# Substitutions in a nanobody designed against the thioesterase THEM4

The target was the acyl-coenzyme A thioesterase THEM4 from the PVC group of bacteria.

Target sequence: MNTYHPHCLLCGDRNPWGLKLRFAAAEDGEVRAVFKGRRLLEGYDGLLHGGVIASLLDSAMTNCLLQQGIEAVTGELNVRYLHPVSCTAELELRARVATERRPLYVLTSELVTQGRSVARASAKFMMKS

Starting nanobody, numbered sequentially along the chain: EVQLLESGGGEVQPGGSLRLSCAASGFTFRYAWLSWYRQAPGKQREWVSVIFPLGNTKYAESVKGRFTISRDNAKNTLYLQMSSLRAEDTAVYYCAKGSKSIYDLDPEYWGQGTLVTVKP

All structures and binding effects described here were predicted by computation, and none was measured.

1. The double mutant F52N+L105F underperformed the starting design in silico, so the start remained the template, the best design so far. In the binder, Phe52 of CDR2 had rested against target Gln68 and Gly69, and Leu105 of CDR3 against target Met1. The mutant could not be placed reliably, and the effects of its two substitutions could not be separated.

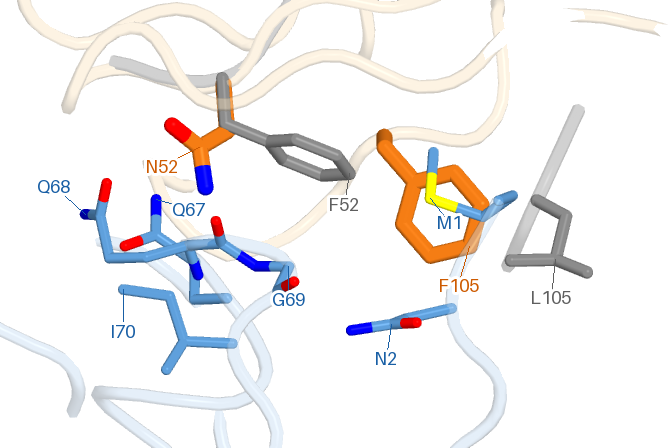
F52N+L105F laid onto the template's pose near target Met1, Gln68 and Gly69, with old side chains gray, new ones orange and target residues blue. The close-ups each come from a single predicted structure, whose polar contacts are dashed; the text follows the consensus of the predictions, so the two can differ.

2. With L54H, in CDR2, predicted affinity fell. Binder Leu54 had made a backbone hydrogen bond to target Gln68 and packed against Gln68 and Val97. No dependable model emerged for histidine, whose more polar ring may have suited this patch less well.

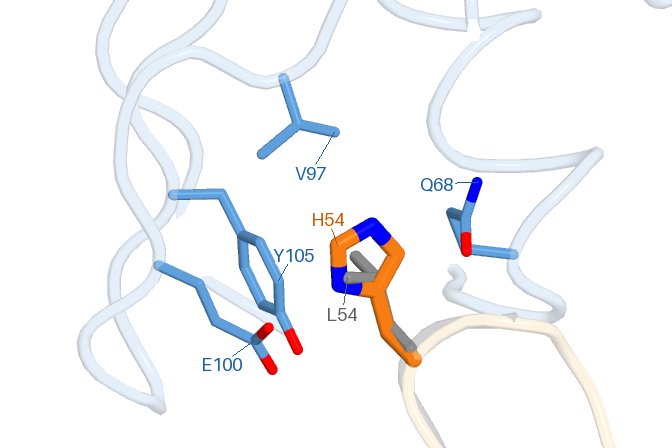
L54H beside target Gln68, Val97 and Glu100.

3. Y103F, in CDR3, was predicted to be damaging. Binder Tyr103 had lain among target Tyr4, Arg22, Phe23 and Leu66, hydrogen bonding to Asn63 and the Phe23 backbone. The mutant's pose was uncertain, but since phenylalanine lacks only the hydroxyl, a polar group appeared useful here.

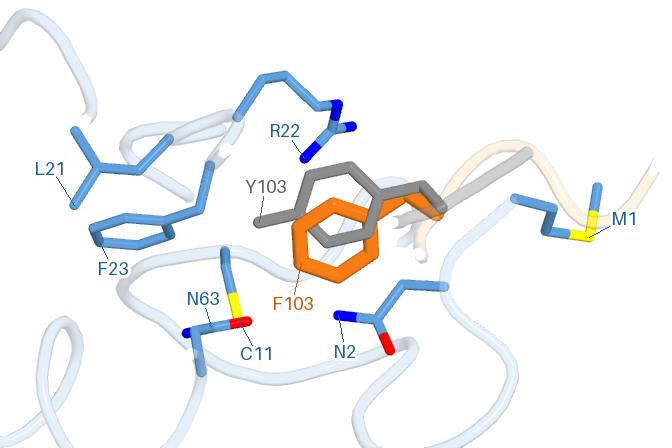
Y103F with target Arg22, Phe23 and Asn63.

4. T28M, in CDR1, was predicted to be tolerated, with no clear gain, and was not carried forward. Binder Thr28 had hydrogen bonded to Glu27 in a target loop, whereas methionine packed against that residue. One kind of contact apparently compensated for the other.

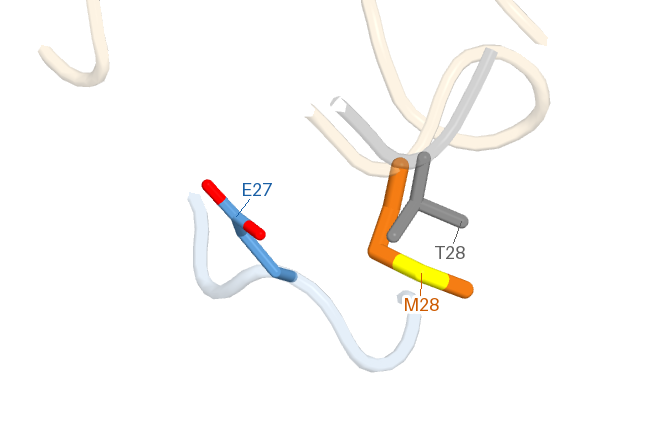
T28M next to target Glu27.

5. The CDR3 mutant K100I was less likely to bind, by the model. Binder Lys100 had formed a main-chain hydrogen bond with the backbone of Ala25 in a target strand. Isoleucine could in principle do the same, so that contact did not explain the result, and the mutant gave no trustworthy pose to inspect.

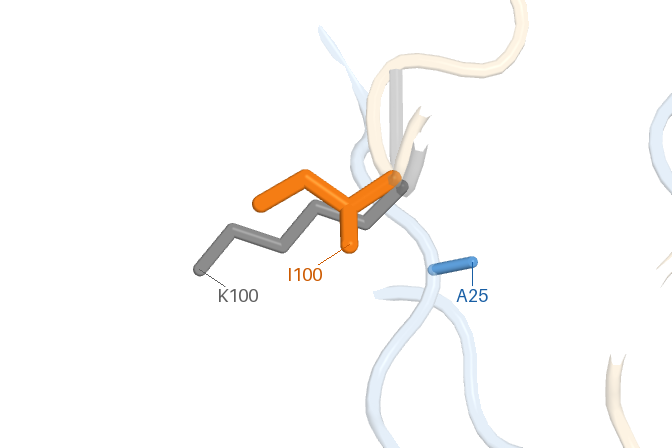
K100I next to target Ala25.

6. Predicted affinity fell with F52S. The ring of binder Phe52 had covered target Gln68 and Gly69, where a helix gives way to a loop. The mutant found no convincing placement, and serine was probably too small and polar to replace that broad surface.

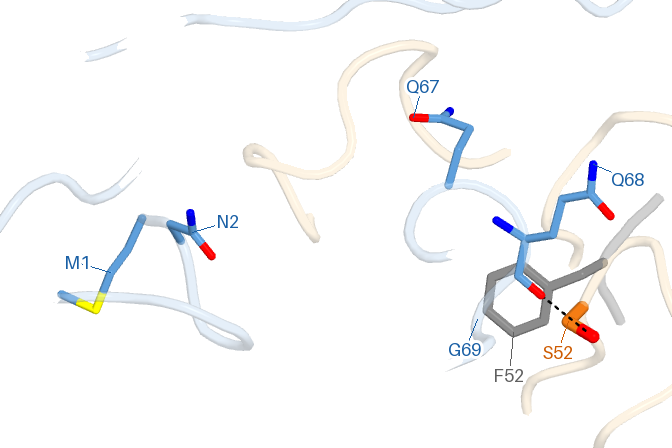
F52S near target Gln67, Gln68 and Gly69.

7. F52Y+S101Y outperformed the template in silico and replaced it. Binder Tyr52 preserved the packing against target Gln68 and Gly69, while Tyr101 in CDR3 reached target Arg22 and Ala24, where serine had made no steady contact. Elsewhere, binder Thr28 gained a backbone hydrogen bond to target Glu27, binder Lys100 met target Ala24, and binder Leu54 lost touch with target Val97. The backbone of target Phe23 now bonded to the main chain of binder Ile102 instead of to Tyr103. The added aromatic surface at 101 was a plausible cause of the gain, but neither substitution was tested alone.

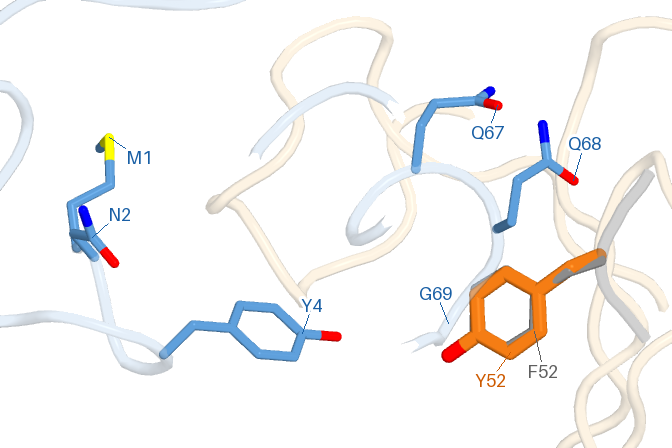
The F52Y substitution near target Gln68 and Gly69.

8. L54K made predicted affinity fall sharply. Binder Leu54 had engaged target Gln68 through both packing and a backbone hydrogen bond, and the lysine mutant had no reliable pose. The cost of partly burying a charge may have been responsible.

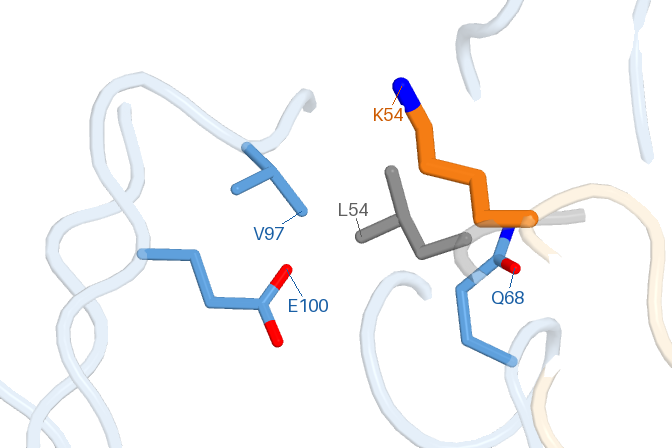
L54K with target Gln68, Val97 and Glu100.

9. Y31F, in CDR1, left predicted affinity about the same, and the template kept Tyr31. Both rings lay along target Glu27, Asp28 and Gly29, and a backbone hydrogen bond to target Gln67 persisted, although binder Lys100 stopped touching target Ala24. The hydroxyl at this position therefore seemed dispensable.

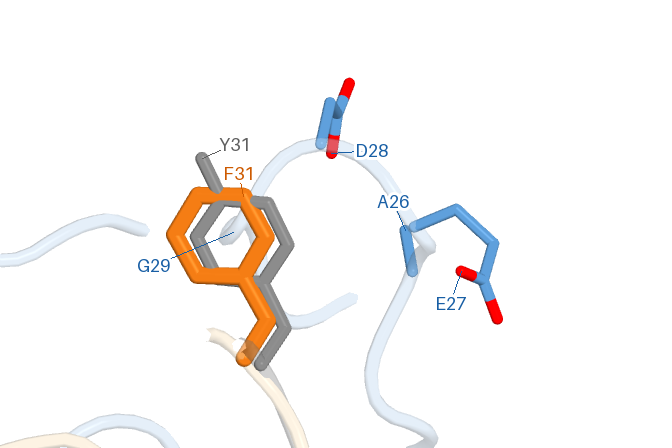
Y31F alongside target Glu27, Asp28 and Gly29.

10. Y31K+K100S was predicted to be severely damaging. It removed both the binder ring that had lain on target Glu27 to Gly29 and the long binder side chain that had touched target Ala24. No credible complex was obtained, and either loss, or both, could have mattered.

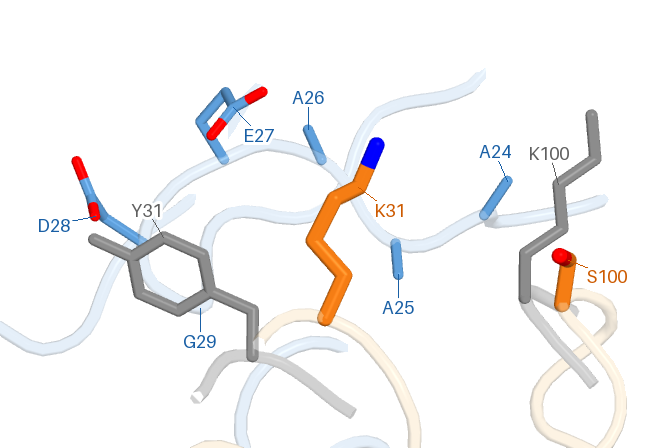
Y31K+K100S with the target segment from Ala24 to Gly29.

11. K100G underperformed the template by a wide margin in silico. Binder Lys100 had packed against target Ala24 and paired its backbone with that of Ala25, whereas the mutant's placement was uncertain. Glycine loosens a loop and the branched isoleucine tried earlier restricts it, so lysine may have supported the pairing conformation better than either.

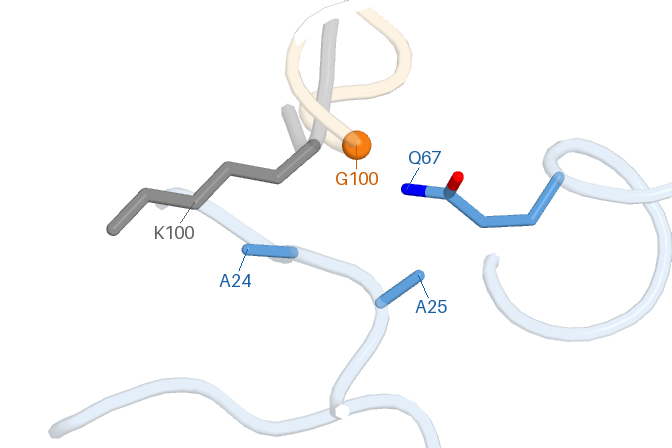
K100G near target Ala24, Ala25 and Gln67.

12. L54H, now made in the template carrying F52Y+S101Y, again lowered predicted affinity. This time the mutant could be modelled, and binder His54 kept both the backbone hydrogen bond and the packing with target Gln68. The contacts thus left the decline unexplained, although it agreed with a preference for leucine.

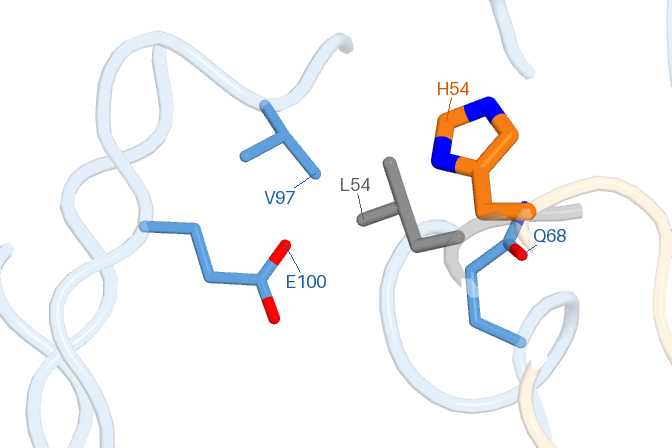
L54H near target Gln68, Val97 and Glu100.

13. Y103F, also repeated in this template, was less likely to bind, by the model. Here binder Tyr103 had leaned on target Asn2 and Arg22, while phenylalanine left Arg22 and touched target Asn2, Tyr4, Cys11, Asn63 and Leu66. Broader packing evidently did not make up for the loss of a polar group or of the arginine contact.

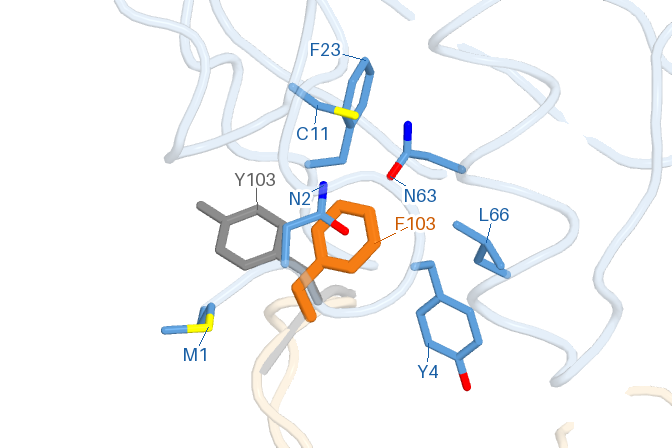
Y103F among target Asn2, Tyr4, Cys11, Asn63 and Leu66.

14. With Y103D, predicted affinity rose, and the mutant became the template. Where binder Tyr103 had only packed against target Asn2 and Arg22, aspartate touched target Tyr4 and Arg22 and formed a salt bridge with the arginine. Charge pairing probably supplied the gain, consistent with the predicted order at this position: acidic aspartate, then polar tyrosine, then nonpolar phenylalanine.

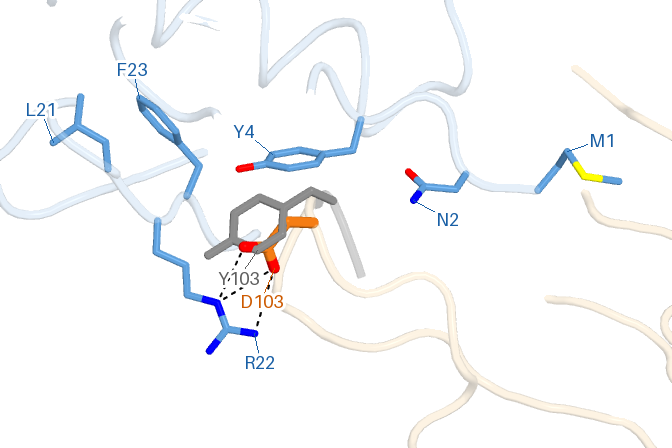
Y103D with target Asn2, Tyr4 and Arg22.

15. L54A was predicted to be damaging. Binder Ala54 retained the backbone hydrogen bond to target Gln68 but lost the packing that leucine made in this template against target Gln68, Val97 and Glu100. Binder Asn56 gained a hydrogen bond to the target Gln68 backbone, and binder Ile102 reached target Asn63, but these apparently could not replace the missing hydrophobic bulk.

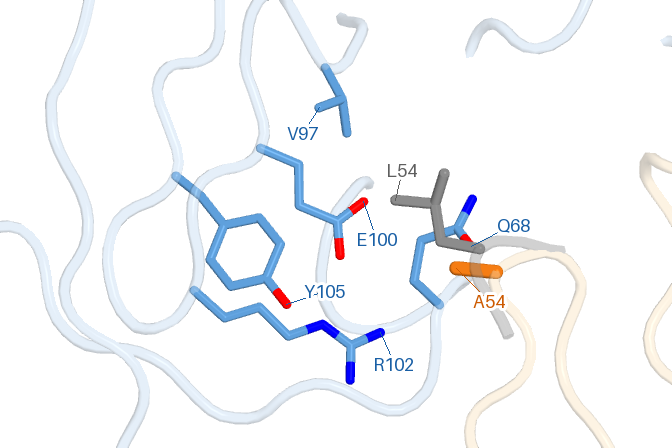
L54A beside target Gln68, Val97 and Glu100.

16. The mutant W33A+Y52N was far less likely to bind, by the model. Binder Trp33, in CDR1, had only grazed target Gln67, while Tyr52 had covered target Gln68 and Gly69. No pose could be assigned with confidence. Loss of the ring at 52 echoed F52S, but a contribution from W33A could not be excluded.

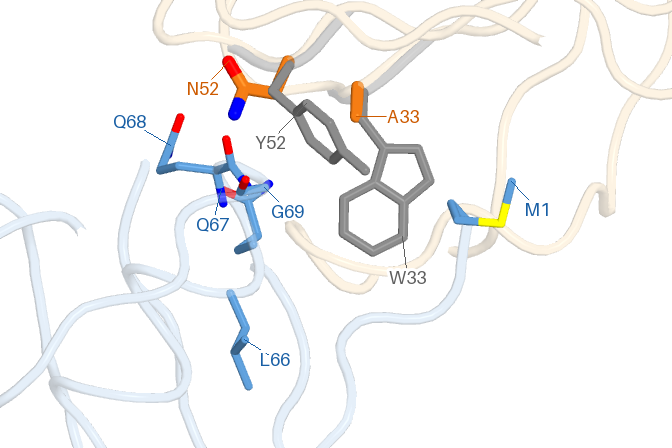
W33A+Y52N laid onto the template's pose near target Gln67, Gln68 and Gly69.

17. Predicted affinity fell steeply with P53Q+Y101Q. Binder Pro53, in CDR2, had sat against target Gln68, and binder Tyr101 against target Arg22 and Ala24. The mutant, which could not be positioned reliably, gave up both proline's rigidity and an aromatic face, so neither loss could be singled out.

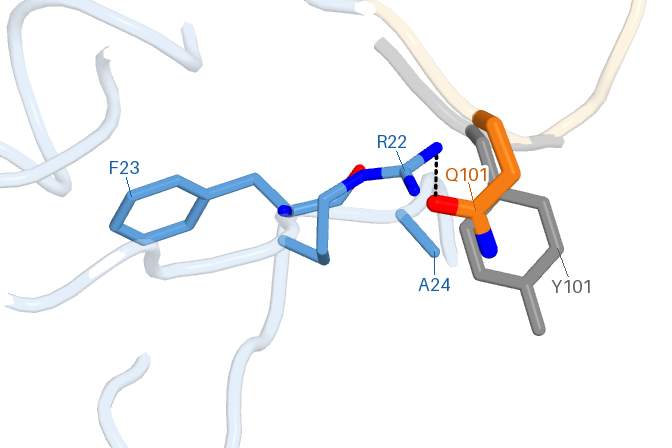
The Y101Q substitution near target Arg22, Phe23 and Ala24.

18. W33T was predicted to be advantageous and was carried forward. Like tryptophan, binder Thr33 scarcely brushed target Gln67, and the contacts changed elsewhere. Binder Lys58 gained a hydrogen bond to the backbone of target Gly69, binder Asp103 exchanged target Tyr4 for Asn2, and binder Leu105 settled against Tyr4. The smaller side chain may have acted indirectly, letting the neighboring loops seat better.

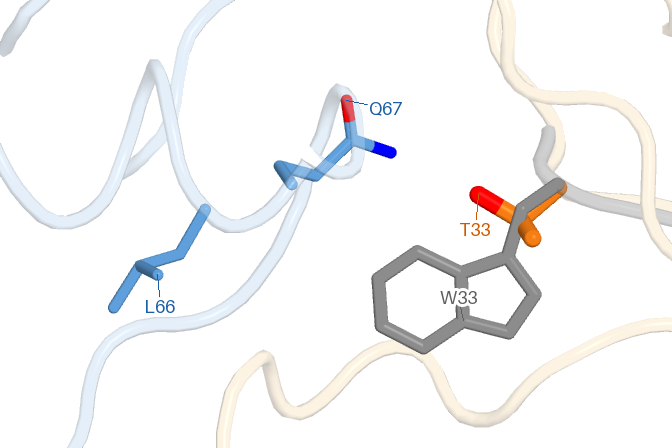
W33T near target Leu66 and Gln67.

The best design overall was W33T+F52Y+S101Y+Y103D. It far outperformed the start in silico, and its interface was modelled with moderate confidence.

Final sequence: EVQLLESGGGEVQPGGSLRLSCAASGFTFRYATLSWYRQAPGKQREWVSVIYPLGNTKYAESVKGRFTISRDNAKNTLYLQMSSLRAEDTAVYYCAKGSKYIDDLDPEYWGQGTLVTVKP

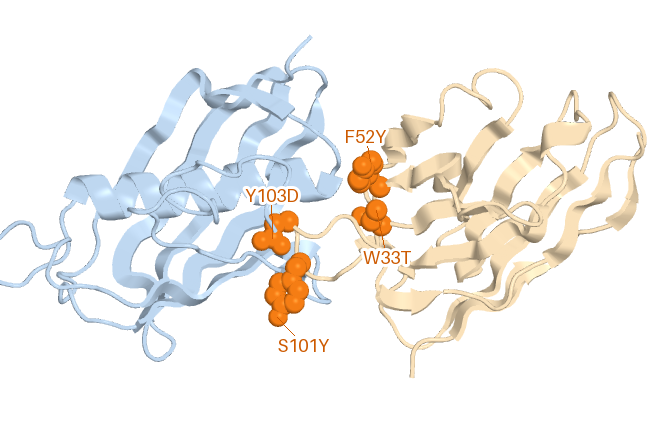
The whole final complex, with the target pale blue, the binder pale orange and the side chains that differ from the start as orange spheres.

The predictions favored a binder whose CDR3 ran along target Arg22 to Ala25, held by backbone hydrogen bonds from binder Lys100 and Ile102. The preferred side chains were lysine at 100, an aspartate at 103 to pair with target Arg22, and probably tyrosine at 101, although that position was never varied alone. Binder Ile102, never substituted, supplied hydrophobic contact with target Phe23, Val31 and Leu66.

Around target Gln68 and Gly69, the predictions favored an aromatic ring at binder position 52 and leucine at 54, with Pro53 between them and Asn56 and Lys58 bonding to the target backbone. In CDR1, tyrosine or phenylalanine at 31 served about equally against the target's Glu27 loop, position 28 accepted threonine or methionine, and threonine was preferred to tryptophan at 33. The binder choices to avoid, by the model, were serine at 52, histidine, lysine or alanine at 54, glycine or isoleucine at 100, and phenylalanine at 103.